Q: How does a binder grip a site that combines a helix bearing greasy and polar side chains with a strand offering backbone hydrogen bonds? The target is UPF0102 protein SAMN03080614_10395 from Proteinivoraceae.

Target: MNKQQLAKNGEDIAAQYLQSQGLILIRKNFRCKLGEIDLILQDKETIVFCEVKTRTNLKFGDPLEAIDKKKLNKLVKLAQYYLITEKNNNPFRIDCVGIYIQGEDYFINWIKNCTL

Starting nanobody: QVQLVESGGGLVQPGGSLRLSCAASGFTISDYNMAWFRQAPGKEREGVSWLFTALNRTTYVDSVKDRFTISRHNANNTVYLQMNMLKPEDTAIYYCAAIPRFLISKNRGKYDYWGQGTQVTVSS

Computed backbone of the complex, before any changes:
Amino acid sequence: MNKQQLAKNGEDIAAQYLQSQGLILIRKNFRCKLGEIDLILQDKETIVFCEVKTRTNLKFGDPLEAIDKKKLNKLVKLAQYYLITEKNNNPFRIDCVGIYIQGEDYFINWIKNCTL
Amino acid sequence: QVQLVESGGGLVQPGGSLRLSCAASGFTISDYNMAWFRQAPGKEREGVSWLFTALNRTTYVDSVKDRFTISRHNANNTVYLQMNMLKPEDTAIYYCAAIPRFLISKNRGKYDYWGQGTQVTVSS
């Protein structure tokens, strides 16, 4: 499975997982001049912008690498741009979902509000 | 105390039907991926059906596809296995198993919680 297919599978799994937790999926793979957002969802009043990380070389319990400050700043700008464009005044947050794939097994790690 | 208790096994003729129940206590089944495994005499325990709550998805091994249906009833915290068109080769002890919803696996070695099993015998 090539890198592009692996990332798409991970994003599909993350979207299914978050929806099973009660979130409403708004958009996948939003793109604009500033960059791209993997998943956009709604958690009650809050708009959730979610970064999905898919890994095949980690095991359950291995730490996920942190989103670096540069990527985080970019995500915040993208989220603000999206909300302005959609004329949406709701609060937002940025989440991260790690999808660990080992053979046919998946481990899912969801970190809410990973801007802290 | 976490418990899984299977029931509904028995003796049935080929072509018959049985419905197995797995009553869970000590946890809420909506927080877990649930599965049925079986073990025939002299064989290793093998997967039969999985209910991946995390993905809202059911799956089956090929040998039982279109004959068996896994389902759940959250209000009574119970998982079911409807078994139709039963064959002698379906004869086994059937086990209910659970794994936290964040881990999606068909591998028996990953399952944390197991019931005692219920015997299904298909014999003419």
């Amino acid at each position: 499975m090539n890198k592009q297919q692996l990332a798409k599978n991970g994003e599909d799994i993350a979207a299914q997982y978050l929806q099973s937790q009660g979130l409403i999926l708004i958009r996948k793979n939003f793109r604009c001049k500033l960059g791209e957002i993997d998943l956009i969802l709604q958690d009650k009043e809050t708009i959730v912008f979610c970064e999905v990380k898919t890994r095949t070389n980690l095991k359950f319990g291995d730490p996920l690498e942190a989103i670096d400050k540069k990527k985080l700043n970019k995500l915040v700008k993208l989220a603000q741009y999206y909300l302005i464009t959609e004329k949406n005044n709701n609060p937002f947050r940025i989440d991260c979902v790690g999808i660990y794939i080992q053979g046919e097994d998946y481990f899912i790690n969801w970190i809410k509000n990973c801007t802290l | 105390q976490v418990q899984l208790v299977e029931s509904g096994g028995g003796l049935v003729q080929p072509g018959g039907s049985l419905r197995l129940s797995c009553a869970a206590s000590g946890f809420t089944i909506s927080d877990y991926n649930m599965a049925w495994f079986r073990q025939a005499p002299g064989k290793e325990r093998e997967g039969v059906s999985w209910l991946f709550t995390a993905l809202n998805r059911t799956t089956y091994v090929d040998s039982v596809k279109d004959r068996f249906t896994i389902s759940r009833h959250n209000a009574n915290n119970t998982v079911y296995l409807q078994m139709n068109m039963l064959k002698p080769e379906d004869t086994a002890i059937y086990y209910c198993a659970a794994i936290p919803r964040f881990l999606i696996s068909k591998n028996r070695g990953k399952y944390d919680y197991w019931g005692q099993g219920t015997q299904v015998t298909v014999s003419s």

A: The nanobody's CDR3 loop runs along the strand, its F102 and I104 bonding backbone to backbone with target I108 and Y106. CDR2 meets the helix at target Q16, Y17 and S20. All structures, and every gain or loss of binding, are computed rather than measured.

Q: Is it true that changing the binder's I to V at position 104 leaves binding unaffected?

A: No, predicted binding rises, and this becomes the incumbent, the design that further changes build on. Valine, one carbon smaller, keeps the backbone bond and packing with target Y106 but stops touching target I108. The contacts don't explain the gain.

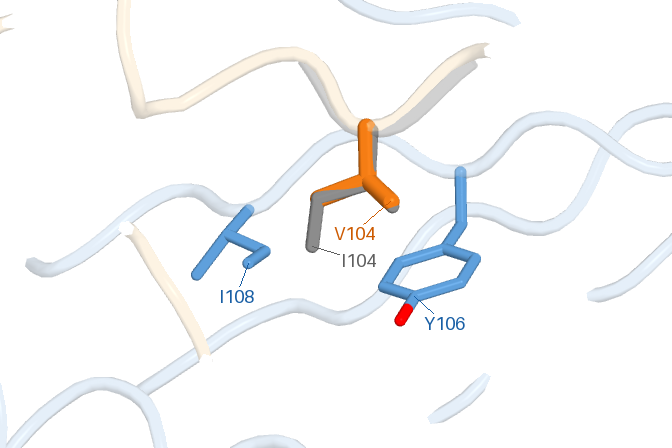
I to V at position 104, with the old side chain gray, the new one orange, and target Y106 and I108 blue. In every panel, a dashed line is a polar contact in that particular model; some don't hold up in repeat predictions, and the text doesn't count them.

Q: Could L to V at position 103 weaken the interaction?

A: Yes, it is predicted to weaken it greatly. Leucine rests against target F107, whereas the valine variant has no reliable placement. Leucine's length and shape may suit that ring.

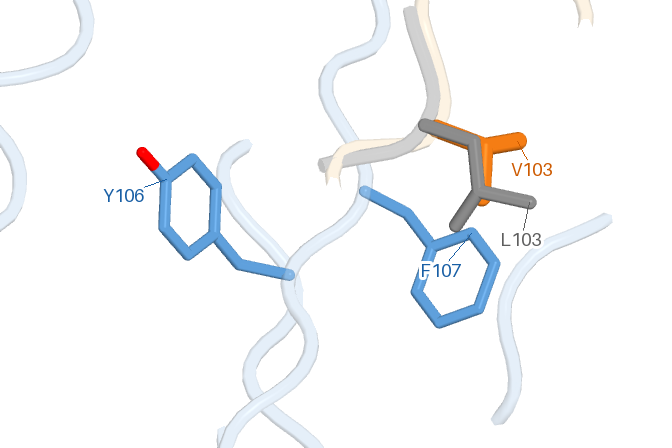
L to V at position 103, beside target Y106 and F107.

Q: How is recognition affected by A to I at position 54, F to R at 102 and L to I at 103?

A: Predicted recognition suffers. I54 still touches target Y17 but loses the backbone bond to target S20, and binder R57 releases target Q16. R102 keeps its backbone bond but lacks phenylalanine's contact with target F60, while I103 still meets target F107. No single change can be blamed.

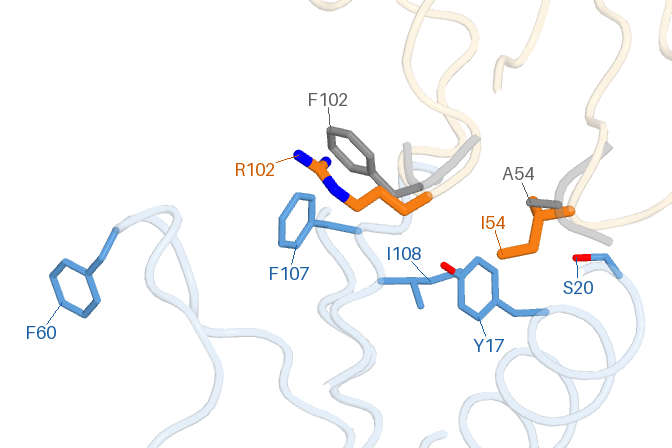
F to R at position 102 and A to I at 54, with target Y17, S20, F60 and I108.

Q: Suppose the next round changes N to H at position 56. Is that an upgrade?

A: No, a predicted downgrade. Either side chain at this CDR2 position lies against target S20, so the cause is unclear.

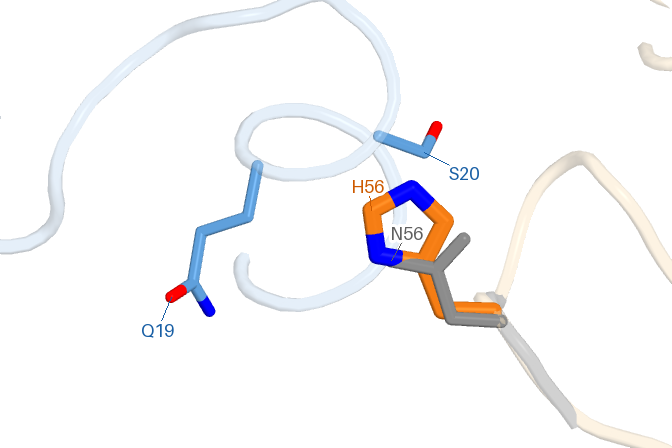
N to H at position 56, near target Q19 and S20.

Q: Is binding unaffected by L to W at position 103, V to L at 104 and K to R at 110?

A: No, modelled binding drops sharply, with no convincing complex. The incumbent's L103 and V104 sit against target F107 and Y106, while its K110 only grazes the strand. Added bulk might crowd this stretch.

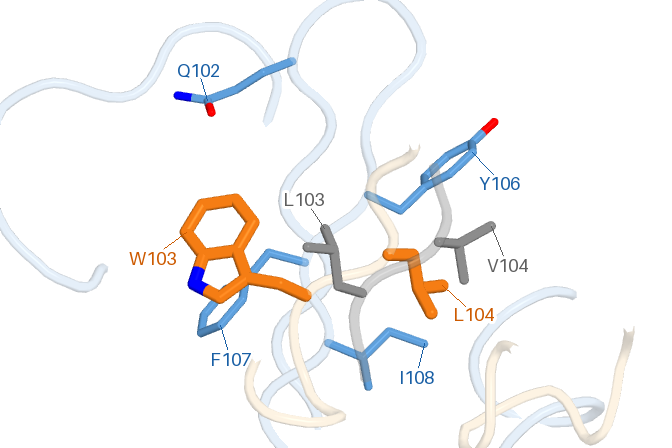
V to L at position 104 and L to W at 103, with target Y106, F107 and I108.

Q: Could T to G at position 53 loosen the hold?

A: Yes, weaker binding is expected. Both residues only brush target S20. Glycine may make CDR2 too flexible, though the contacts give no answer.

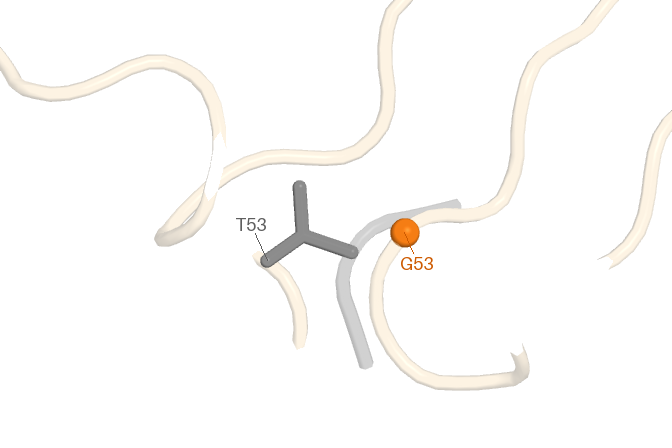
T to G at position 53, with no target residue close enough to draw.

Q: Can you help me understand what L to H at position 55 does to recognition?

A: It suffers badly in the prediction, and no dependable arrangement emerges. Leucine lies against target Q16 and Y106, spanning helix and strand, where a polar ring presumably fits poorly.

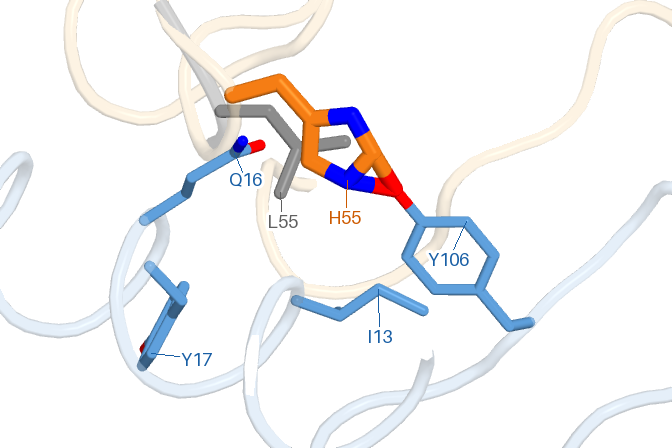
L to H at position 55, among target I13, Q16, Y17 and Y106.

Q: Would T to Y at position 53, A to M at 54 and V to I at 104 be an upgrade?

A: No, a large predicted downgrade, with the binder's placement uncertain. The incumbent's small A54 nestles against target Y17 and bonds to target S20. Since the starting design accommodates I104, the bulkier CDR2 pair seems the likelier cause.

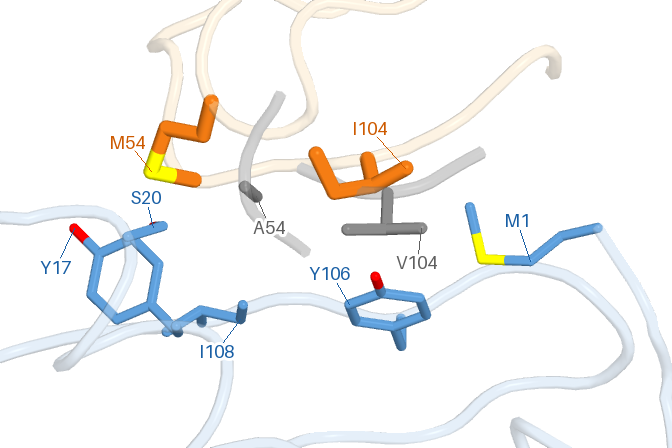
A to M at position 54 and V to I at 104, with target Y17, S20, Y106 and I108.

Q: Is it true that F to I at position 102 and V to M at 104 make no difference?

A: No, computed binding falls steeply, leaving no trustworthy pose. Both original residues pair with the target strand through their backbones, and the new side chains may disturb that alignment.

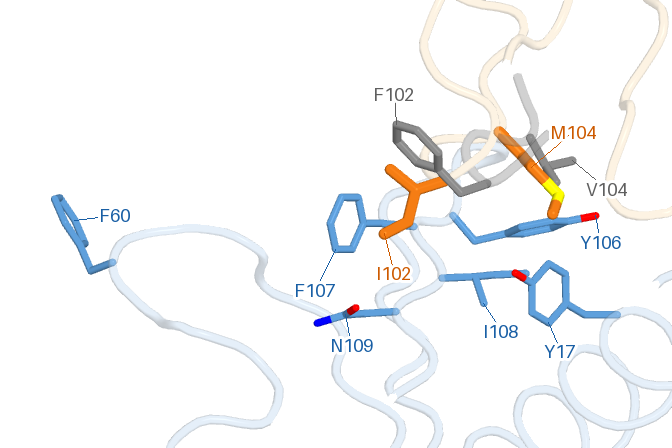
V to M at position 104 and F to I at 102, with target F60, Y106 and I108.

Q: Could S to A at position 105 weaken binding?

A: Yes, severely, according to the prediction, which finds no settled complex. Serine touches and hydrogen-bonds to target D105. Alanine lacks the hydroxyl, suggesting that this bond to the acidic residue is an anchor.

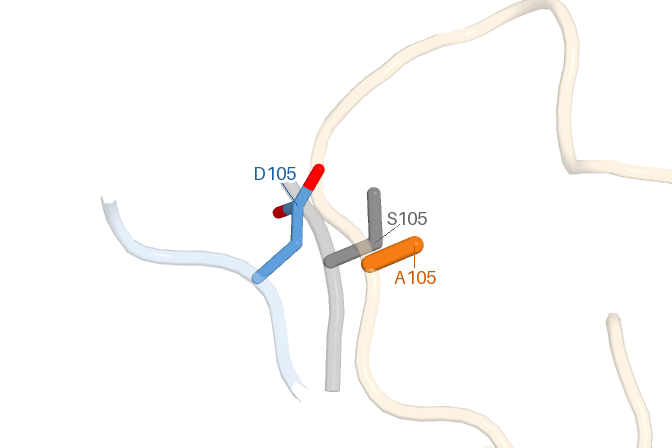
S to A at binder position 105, beside target D105.

Q: I wonder how recognition responds to F to W at position 102, L to Q at 103 and V to D at 104.

A: Predicted recognition suffers greatly, and the binder cannot be placed reliably. Polar groups replace the hydrocarbon against target F107 and Y106, probably a poor match for those rings, though the larger W102 could also contribute.

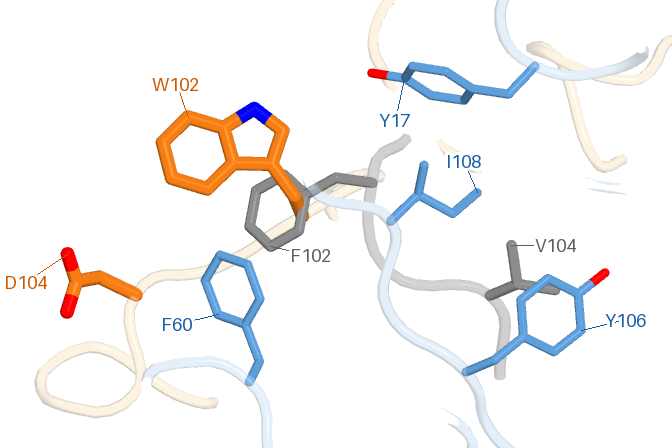
F to W at position 102 and V to D at 104, laid onto the earlier pose near target Y17, F60, Y106 and I108.

Q: Suppose a round combines T to S at position 53 with R to K at 101. Is that an upgrade?

A: Yes, a predicted upgrade, and the new incumbent carries both. S53, like threonine, only skims target S20. K101 trades arginine's contact with target Q21 for packing on Y17 and S20, and now bonds to S20's backbone as well as its side chain. Binder F102 gains contact with target Y17 and I108, while A54 loses its Y17 packing and S20 bond. Slimmer lysine may fit the helix better, but neither change is tested alone.

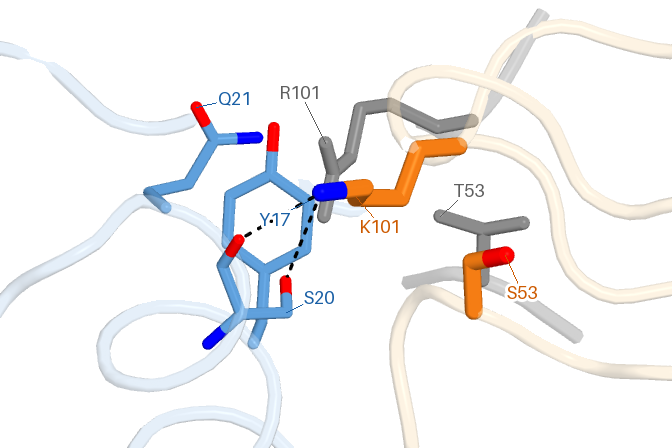
R to K at position 101 and T to S at 53, with target Y17, S20 and Q21.

Q: Do L to V at position 103 and V to I at 104 leave binding as it is?

A: No, predicted binding drops. Contacts with target F107 and Y106 persist, but binder A54 loses a backbone bond with target Y17, and K101 loses its bond to target S20's side chain. Changes along the strand may shift the grip on the helix.

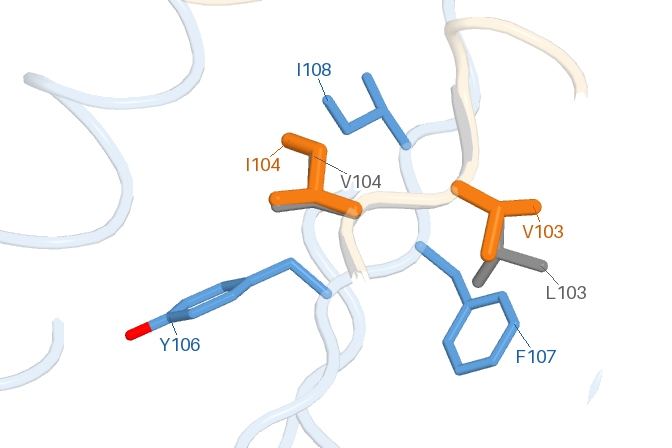
V to I at position 104 and L to V at 103, with target Y106, F107 and I108.

Q: Could F to W at position 52, F to T at 102 and V to I at 104 weaken the interaction?

A: Unlikely; they are predicted to strengthen it, and all three enter the incumbent. Position 52 has no steady target contact before or after. T102 keeps the contact with target Y17 and the backbone bond to target I108, but loses the I108 packing. I104 engages target Y106 as valine does. These contacts don't reveal which change helps.

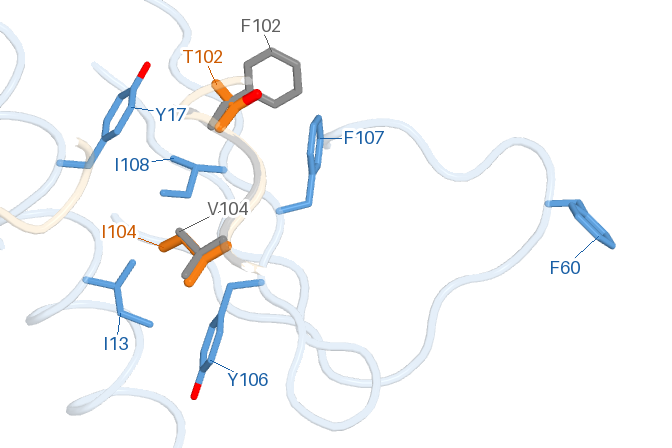
F to T at position 102 and V to I at 104, with target Y17, Y106 and I108.

Q: What does T to V at position 102 do to recognition?

A: Predicted recognition looks essentially the same, so the incumbent keeps threonine. Swapping hydroxyl for methyl preserves the backbone bond and adds packing against target F107 and I108, without evident benefit.

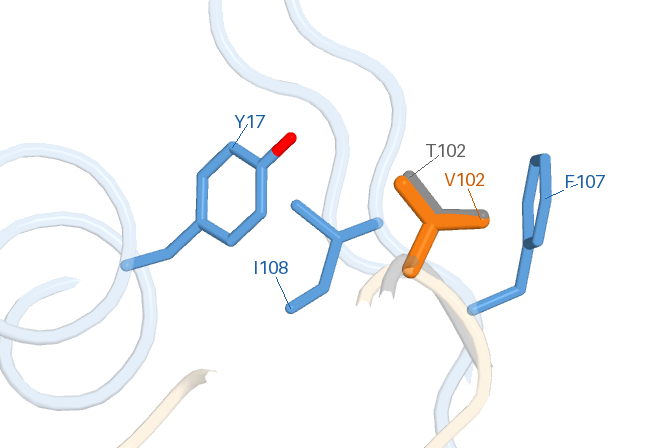
T to V at position 102, among target Y17, F107 and I108.

Q: Would L to R at position 55 with T to V at 102 be an upgrade?

A: No, a steep predicted downgrade with no credible pose. V102 alone is neutral, which points to arginine, a charged replacement for the leucine touching the target's greasy I13.

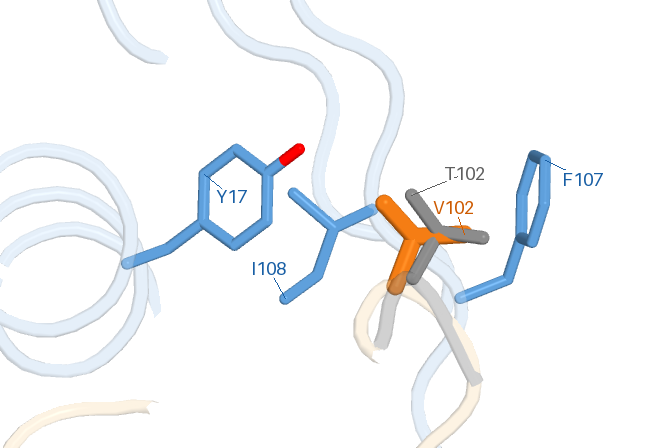
T to V at position 102, laid onto the earlier pose near target Y17, F107 and I108.

Q: Is binding indifferent to S to T at position 53, L to I at 55 and L to F at 103?

A: No, it is expected to drop sharply. T53 still grazes target S20 and F103 meets target F107, but residue 55 moves from target I13 to Q16. Binder K101 loses its packing on target Y17 and its bond to S20's backbone, while A54 trades its Y17 backbone bond for Y17 packing and an S20 bond. This rearranged helix grip may be the cost.

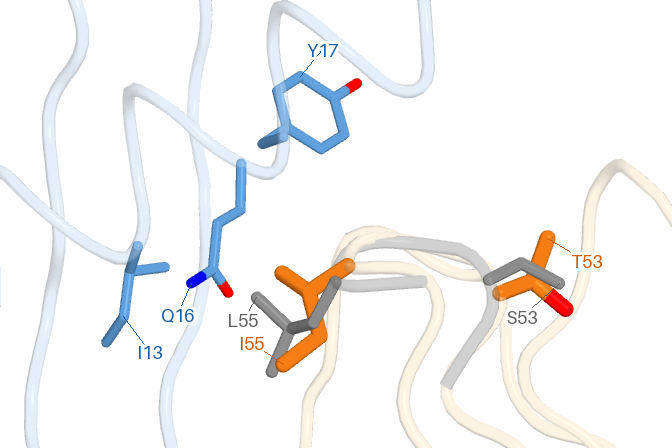
L to I at position 55 and S to T at 53, with target I13, Q16 and Y17.

Q: Could A to L at position 54, L to S at 55 and S to N at 105 weaken the hold?

A: Yes, the predicted loss is large, with no clear binding arrangement. The original residues engage target Y17, I13 and D105 respectively, so both loops may lose their footing.

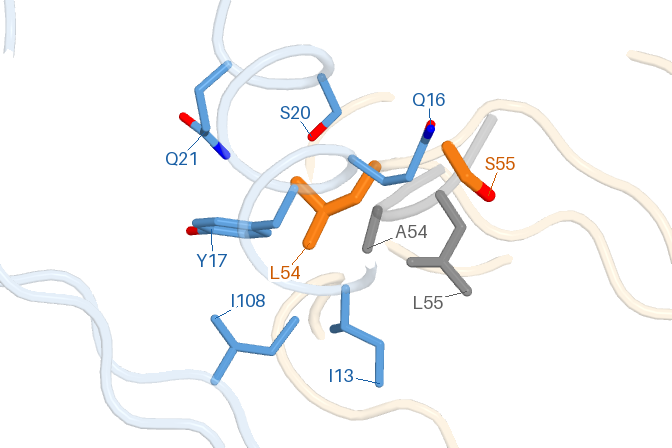
A to L at position 54 and L to S at 55, laid onto the earlier pose near target I13, Q16, Y17 and S20.

Q: How does L to K at position 103 affect recognition?

A: Modelled recognition suffers heavily, and the pose becomes uncertain. Flexible, charged lysine seems a poor substitute for leucine against target F107.

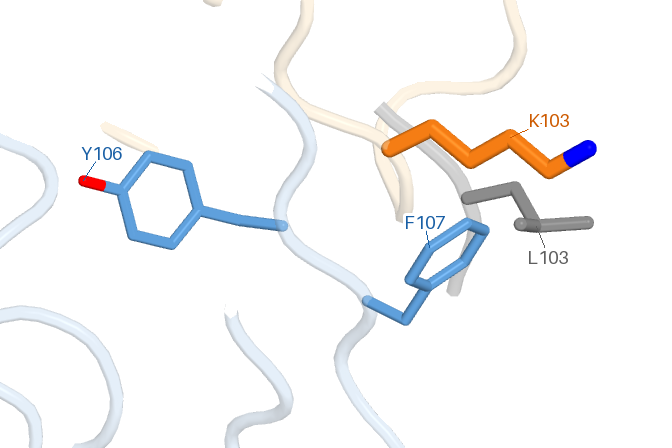
L to K at position 103, beside target Y106 and F107.

Q: Which design comes out best?

A: The incumbent with F to W at position 52, T to S at 53, R to K at 101 and F to T at 102, with position 104 back at isoleucine. It is predicted to bind far better than the start, and its interface is modelled with moderate confidence.

Final sequence: QVQLVESGGGLVQPGGSLRLSCAASGFTISDYNMAWFRQAPGKEREGVSWLWSALNRTTYVDSVKDRFTISRHNANNTVYLQMNMLKPEDTAIYYCAAIPKTLISKNRGKYDYWGQGTQVTVSS

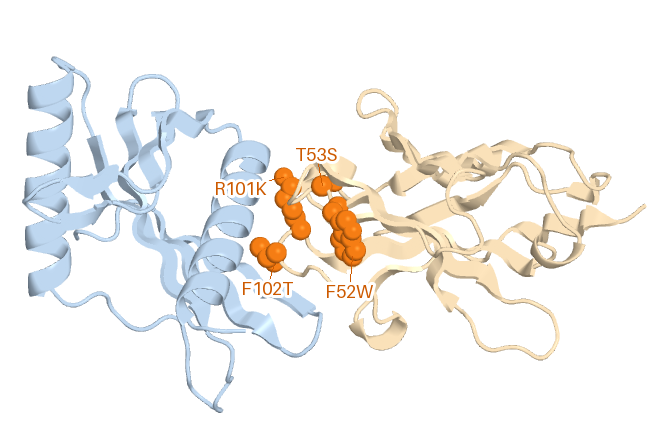
The final complex, with the target pale blue, the binder pale orange and side chains that differ from the start as orange spheres.

Q: What does this target want from a binder?

A: Along the strand, the predictions favor backbone bonds from binder positions 102 and 104 to target I108 and Y106, with threonine or valine at 102 and, depending on the other residues, isoleucine or valine at 104. They also favor leucine at 103 against target F107 and serine at 105 for target D105.

At the helix, they favor a small A54 beside target Y17, L55 against target I13, and K101, tested only alongside S53, reaching target Y17 and S20. They disfavor glycine at 53, histidine at 56 and combinations that enlarge 54. Every variant replacing L55, L103 or S105 is predicted to bind worse, even when the substitute is chemically similar.